The starting design is a 77-residue minibinder that lays one strand and one helix against its target, the PqqA binding protein from Gammaproteobacteria.

Target sequence: MINQSVPPSLNAMFRLQWEQAQDCYVLLFPEGMVKLNGSAGEIMQLVDGINKVSDIINMLNKKFPDAGDLTDDVHEFLIAAYDKKWLYYE

Starting design: MDLEKLKRMAEEVLSEVSDKIVVEVYADEKGKYWIEFYPKEGKPDVYGLIKIPAEEAEKYIKERREGLKKLARFALQ

In silico complex, binder last:
């Protein structure tokens, strides 16, 4: 699911953290971690309950101007993350 | 602790979820063991990761079999 009007928020059951030993973001679970390399970490760090999906896309397109339009990549990741309950729209 | 033994123990547990999971195990200089696991098709941007004290690694796998499987389903599906 994508909601263009409501900023996504990270589910409070999970914590996003920078893991220095791995040089990447991780999503913390009681059972361990999910490693978030590349664009996955970049997208998730902008999920704050304030940035709308369009804001996230615009910020990433500015940060990575040589990557082309990142809309489809961001949508695909956010749809998957929503299905896994990592984030919600409320 | 023998890292190959730890790898085989994790592989045994994760094979209950899928026979298409690759496990990598390594140590760091701060006395931690790391376990990475991801699909055989290739290492994606998103996959499972565990950090444990080296002295507790074998006990961890034995006592947290269901937790390890839960993480694998969550991370890789």
């Amino acid at each position: 699911m994508i909601n263009q009007s409501v900023p996504p928020s990270l589910n409070a059951m999970f914590r996003l953290q920078w893991e220095q030993a791995q040089d990447c973001y991780v999503l913390l679970f009681p059972e361990g971690m999910v490693k978030l390399n590349g664009s996955a970490g970049e997208i998730m760090q902008l999920v704050d309950g304030i940035n709308k999906v369009s804001d996230i896309i615009n910020m990433l397109n500015k940060k990575f101007p040589d990557a082309g339009d990142l809309t489809d990549d961001v949508h695909e990741f956010l749809i998957a993350a929503y299905d896994k309950k990592w984030l919600y729209y409320e | 602790m023998d890292l190959e033994k730890l790898k085989r123990m994790a592989e045994e547990v994760l094979s209950e979820v899928s026979d298409k999971i690759v496990v990598e195990v390594y140590a760091d200089e701060k006395g931690k063991y790391w376990i990475e696991f991801y699909p055989k098709e290739g290492k994606p941007d998103v996959y499972g990761l565990i950090k444990i004290p080296a002295e507790e690694a074998e006990k961890y796998i034995k006592e947290r079999r269901e937790g390890l499987k839960k993480l694998a389903r969550f991370a890789l599906q």

Every structure and binding outcome here is a computed prediction, and none has been measured.

The binder's third strand pairs with the target backbone, Y47 with target K35 and L49 with target M33. The second helix covers target F29, E31, G32 and V34, while the first two strands reach target E19, A21, Q22 and K35. Each round makes substitutions in the baseline, the best binder so far.

Round 1 makes V46D and Y47F in strand 3. V46 rests against target L36 and W86, and Y47 lies along target K35 and hydrogen-bonds to it. The pair is a large predicted loss for binding. No reliable binding mode emerges. Burying a charge beside hydrophobic residues is a likely cause, though the two substitutions cannot be separated.

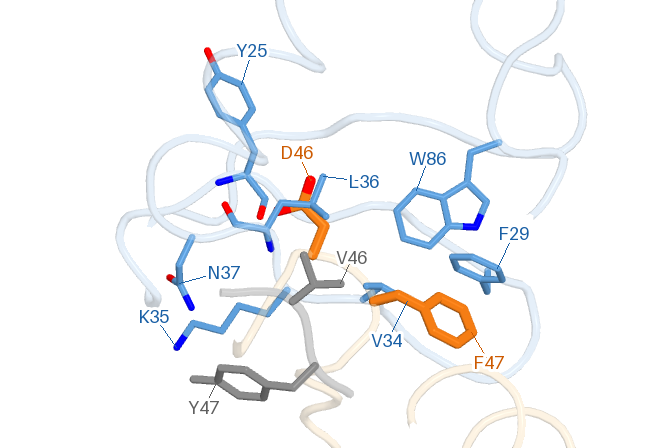
V46D and Y47F laid onto the earlier design's pose near target K35, L36 and W86, with old side chains gray, new ones orange and target residues blue. Each close-up shows one of several predicted models, with close polar atoms joined by dashes; a bond that most other predictions lack is treated as absent in the text.

Round 2 tries W34R in strand 2, where the tryptophan covers target E19, A21 and Q22. Honestly, the modelled mutant looks like a big step backward. Its placement is uncertain, suggesting that a possible charge pair with E19 cannot replace the broad ring.

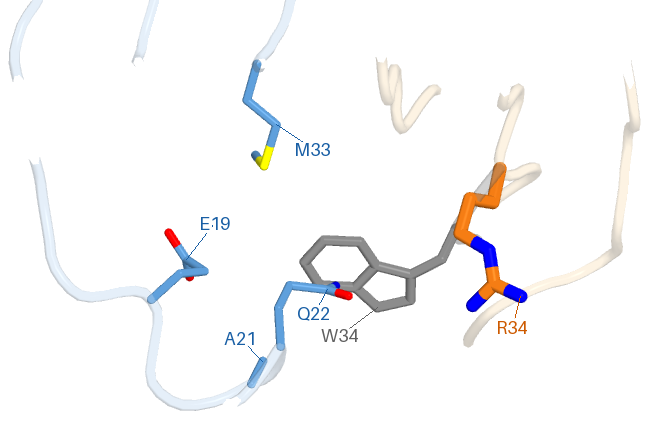
W34R beside target E19, A21, Q22 and M33.

Round 3 makes D45E in the loop before strand 3, where D45 touches target N37 and shares a backbone hydrogen bond with it. The variant is expected to bind more weakly than the baseline. With no dependable pose, contacts cannot explain why one extra methylene matters.

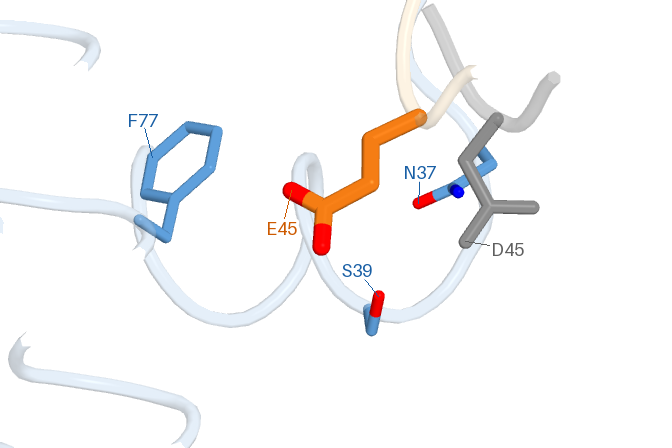
D45E near target N37, S39 and F77.

Round 4 tests Y26F in strand 1, where the tyrosine hydrogen-bonds to target Q22. With Y26F, predicted association deteriorates sharply. The binder has no well-defined position. Only a hydroxyl is removed, so that hydrogen bond is probably an anchor.

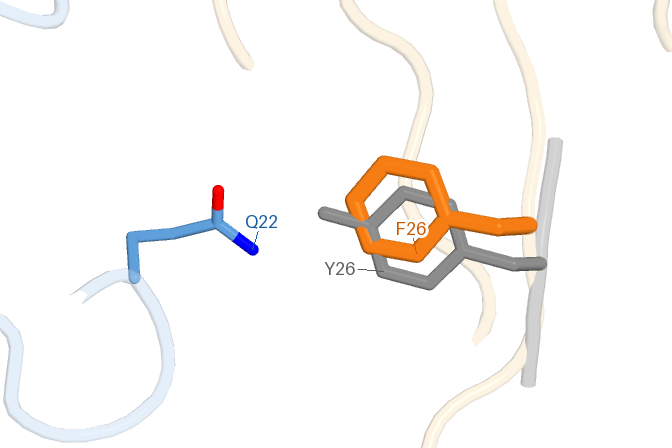
Y26F beside target Q22.

Round 5 makes K70N in helix 2, replacing a lysine that forms a salt bridge with target E31. K70N is a large loss for computed binding. The complex is poorly defined, plausibly because short, neutral asparagine cannot supply the charge pair.

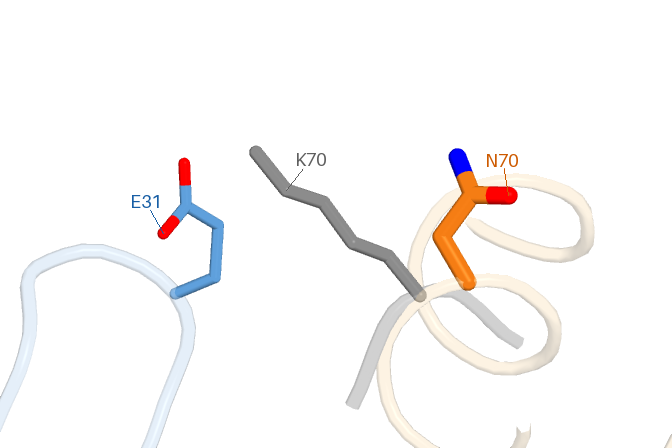
K70N beside target E31.

Round 6 combines W34S and K51F. W34 covers target E19, A21 and Q22, while K51 in strand 3 forms a salt bridge with E19 and touches target M33. In the prediction, this mutant looks like a major step backward. It has no trustworthy pose. Losing the tryptophan may be enough, as in round 2, but K51F could contribute.

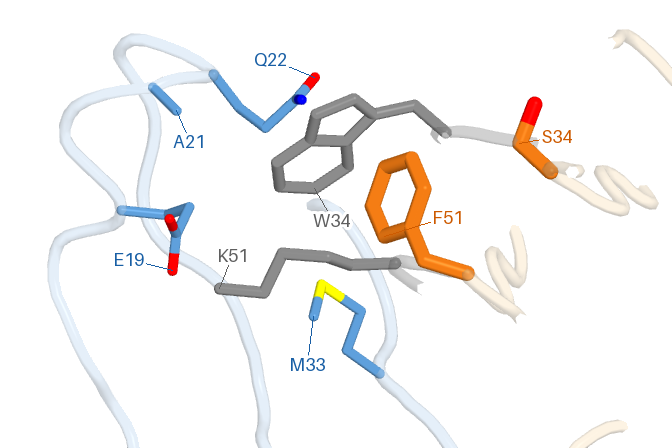
W34S and K51F near target E19, A21, Q22 and M33.

Round 7 makes V46I and Y47H, replacing the valine against target L36 and W86 and the tyrosine along target K35. The variant is expected to bind on par with the baseline, and is not kept. I46 retains W86 but not L36. H47 keeps its backbone pairing and packing with K35, without the side-chain hydrogen bond. Binder D45 also loses target N37, and binder K51 loses target M33. The tyrosine's hydrogen bond appears dispensable.

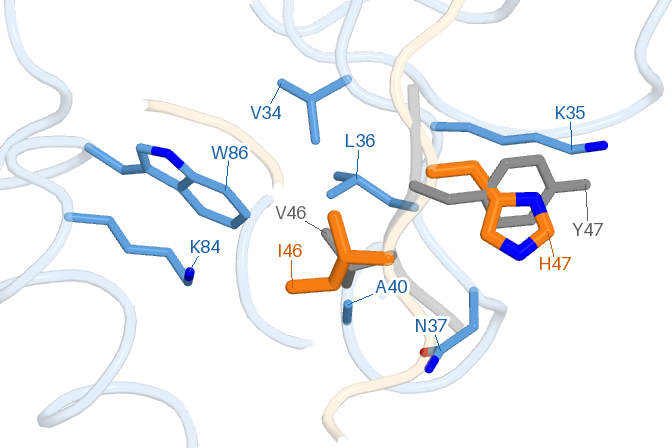
V46I and Y47H near target K35, L36, N37 and W86.

Round 8 puts G67R and A75Q into helix 2. G67 grazes target E31, and A75 sits against target V34. With these substitutions, modelled association deteriorates badly. No clear binding mode remains. Either larger side chain might hold the helix away from the target.

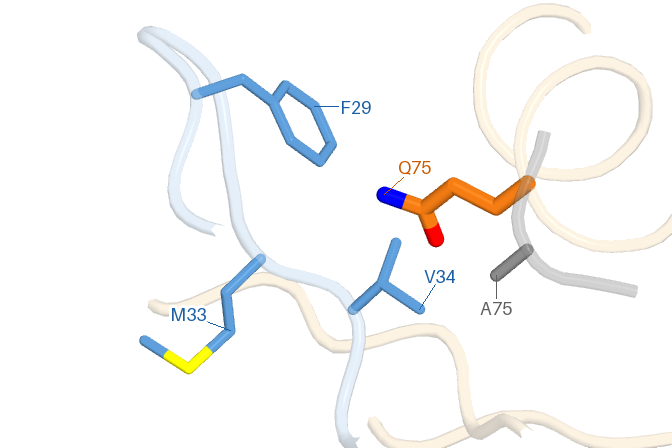
A75Q near target F29, M33 and V34.

Round 9 makes Y47Q and L49F. Both original residues pair with the target backbone, and L49 also nestles among target Q22, M33 and K35. The combination is a large predicted loss for binding. The binder cannot be placed reliably. Since position 47 accepts histidine in round 7, crowding by F49 is the likelier cause, though it is not isolated.

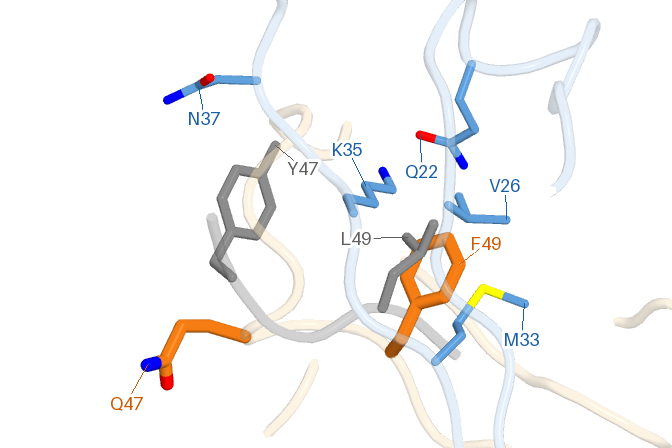
Y47Q and L49F near target Q22, M33 and K35.

Round 10 tries Y47S alone, removing the ring that lies along target K35. The modelled mutant looks like an improvement, and becomes the baseline. S47 keeps only the backbone pairing with K35. Binder D45 and V46 lose their packing against target N37 and L36 respectively, and binder K51 loses its salt bridge to target E19. These losses do not explain the gain, but they suggest that position 47 works mainly through its backbone.

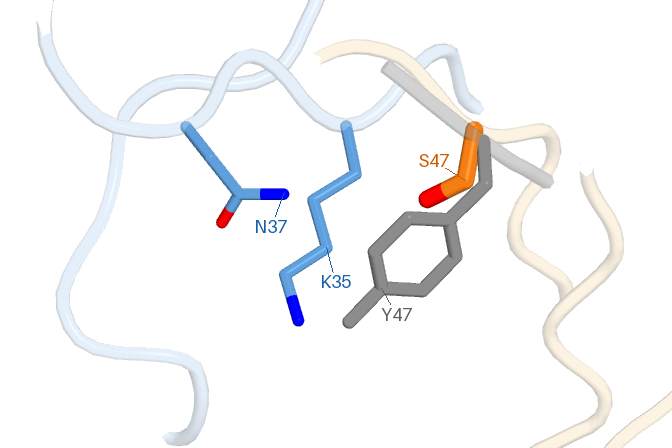
Y47S beside target K35 and N37.

Round 11 makes D45W, at the loop residue whose backbone bonds to target N37. The variant is expected to bind far more weakly than the baseline. Its pose is unresolved, perhaps because the bulky ring cannot settle with the neighboring residues as they are.

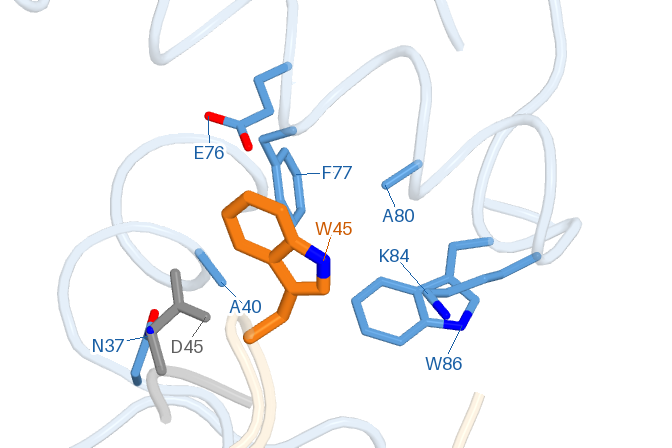
D45W near target N37, A40, E76 and F77.

Round 12 tests K51M, where the lysine now only brushes target E19 and M33. With K51M, predicted association seems to hold, and the baseline stays. M51 makes only glancing contact with M33, so the charge here probably contributes little.

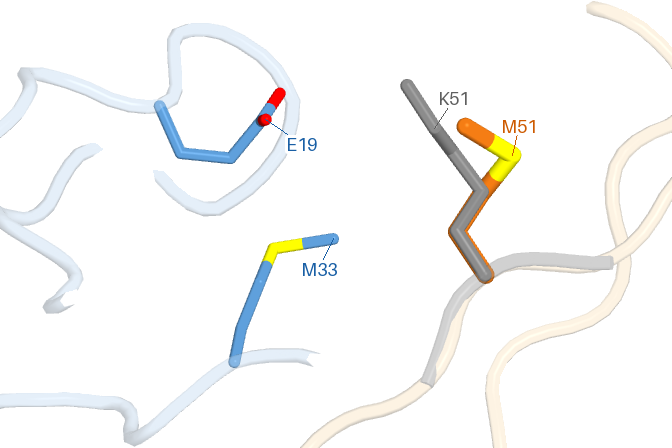
K51M beside target E19 and M33.

Round 13 combines D45W with V46A. D45 bonds to the backbone of target N37, and V46 leans on target W86. The pair is a predicted gain for binding, and joins Y47S in the baseline. W45 keeps the backbone bond and lies against target A40, E76 and F77. A46 touches target L36 and W86, and binder F74 picks up target M13. Only V46A separates this variant from round 11, so the smaller neighbor plausibly lets the tryptophan reach the target's helices. What V46A does alone is untested.

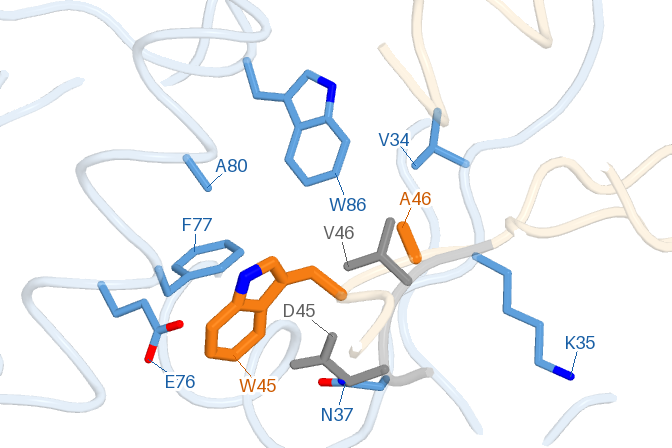
D45W and V46A near target N37, E76, F77 and W86.

Round 14 makes I50Y and F74K. I50 in strand 3 skims target E31. F74 in helix 2 contacts target M13 and F29, and its backbone hydrogen-bonds to target W86. Honestly, the computed mutant looks like a step backward. Y50 only skims target E31 and G32, while K74 keeps the old contacts and adds target F14. Binder W34 and L71 both gain target M33. A charge in a hydrophobic patch may outweigh these additions, although I50Y could share the blame.

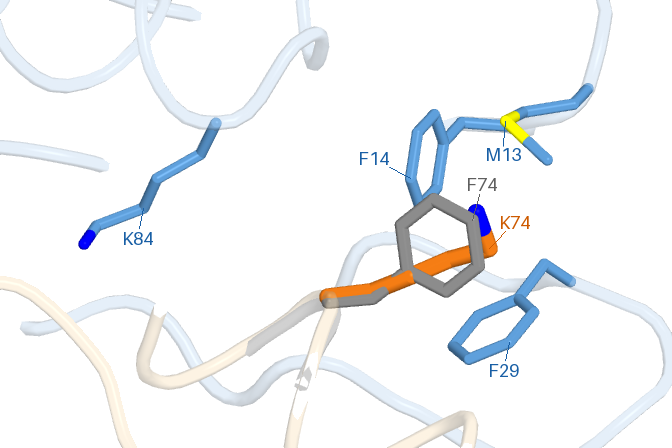
F74K near target M13, F14, F29 and K84.

Round 15 makes A46E and K70Q. A46 sits against target L36 and W86, and K70 pairs with target E31. The variant is expected to bind much more weakly than the baseline. No convincing complex forms. Either change could be responsible, since one echoes the acid of round 1 and the other the lost salt bridge of round 5.

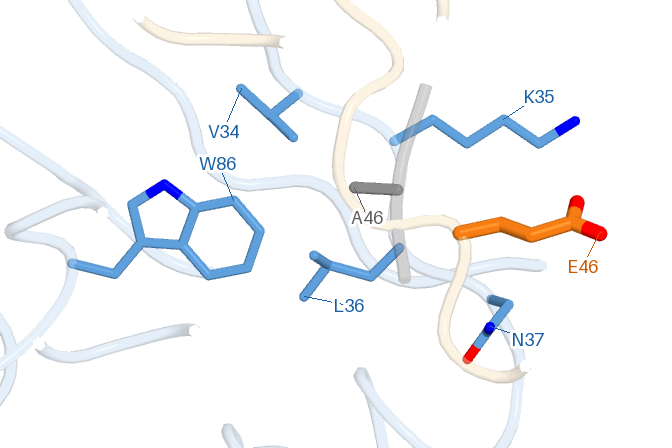
A46E near target V34, L36 and W86.

Round 16 tries F74M, replacing the ring against target M13 and F29. With F74M, predicted association seems to improve, and the substitution is carried forward. M74 keeps both contacts and the backbone bond to target W86, and also reaches target F14. Methionine probably follows this surface as flexibly as lysine does, without bringing a charge.

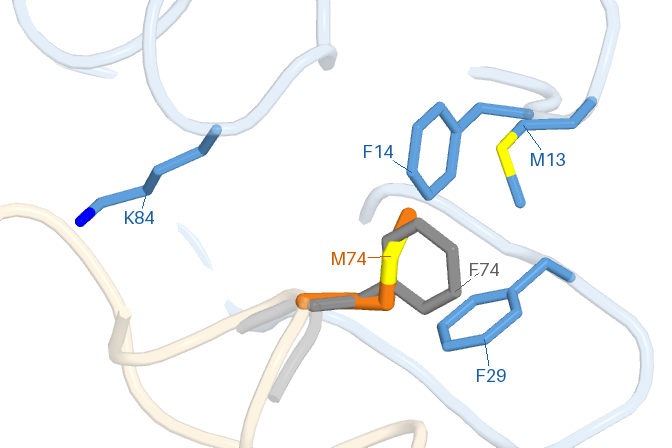
F74M near target M13, F14, F29 and K84.

Round 17 makes K59E, at a helix 2 position with no persistent target contact. K59E is binding-neutral in the prediction, and is not kept. E59 does not engage the target either, which likely explains why reversing the charge matters so little.

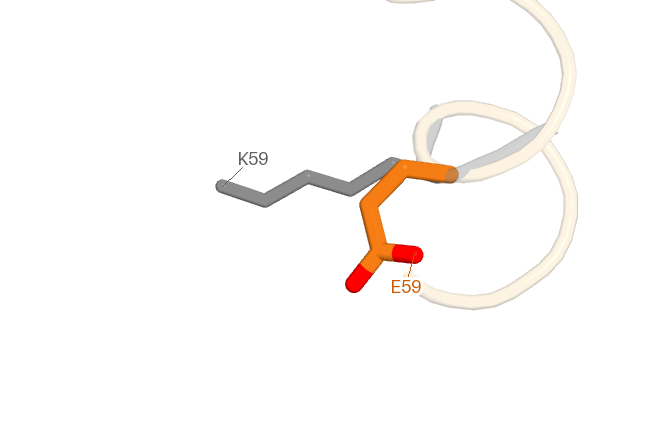
K59E, with no target residue close enough to be drawn.

Round 18 tests M74R, where the methionine lies against target M13, F14 and F29. The modelled mutant looks like a step backward. R74 keeps F29 and the backbone bond to target W86, but gives up M13 and F14 for a salt bridge with target E31. Binder Y60 and L71 gain contacts with E31, while L71 loses F29 and binder E36 loses its packing against target K35. The new charge pair apparently does not repay the lost hydrophobic contact.

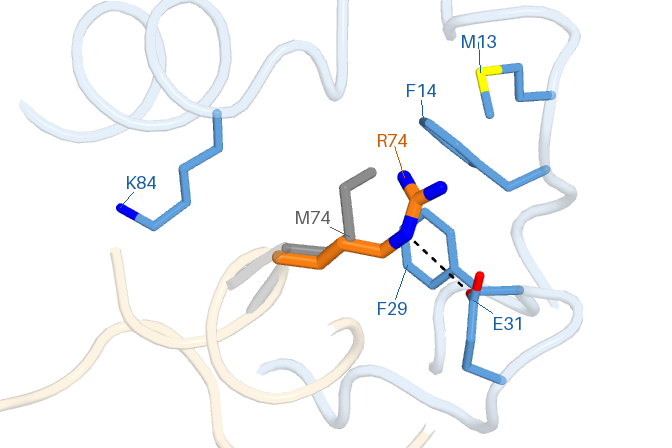
M74R near target M13, F14, F29 and E31.

The best design overall comes from round 16 and carries D45W, V46A, Y47S and F74M. It is predicted to bind far better than the start, with a confidently modelled interface.

Final design: MDLEKLKRMAEEVLSEVSDKIVVEVYADEKGKYWIEFYPKEGKPWASGLIKIPAEEAEKYIKERREGLKKLARMALQ

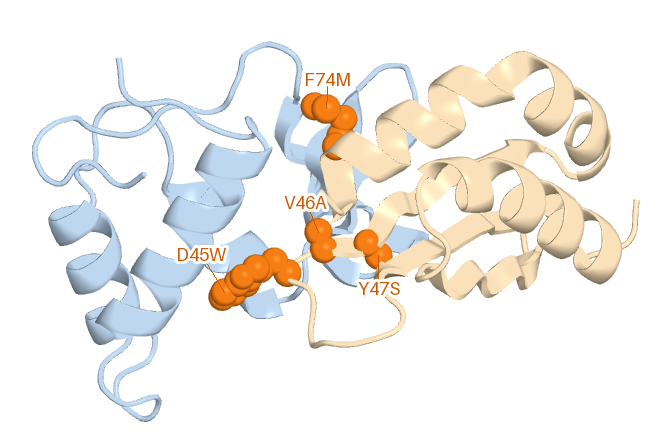
The whole final complex, with the target pale blue, the binder pale orange and the side chains that differ from the start as orange spheres.

The predictions favor a binder whose backbone at positions 45, 47 and 49 pairs with target N37, K35 and M33. Along that stretch, they prefer tryptophan at 45 together with a small alanine at 46, and serine is enough at 47. Binder position 74 does best with a flexible, uncharged, hydrophobic side chain against target M13, F14 and F29. The models also favor keeping the Y26 hydroxyl for target Q22, the W34 ring over target E19, A21 and Q22, and the K70 charge for target E31.

They disfavor tryptophan at 45 beside valine at 46, glutamate at 45, and a positive charge at 74. Acids at 46 and larger side chains at 49, 67 and 75 also look risky, though that evidence comes only from paired substitutions.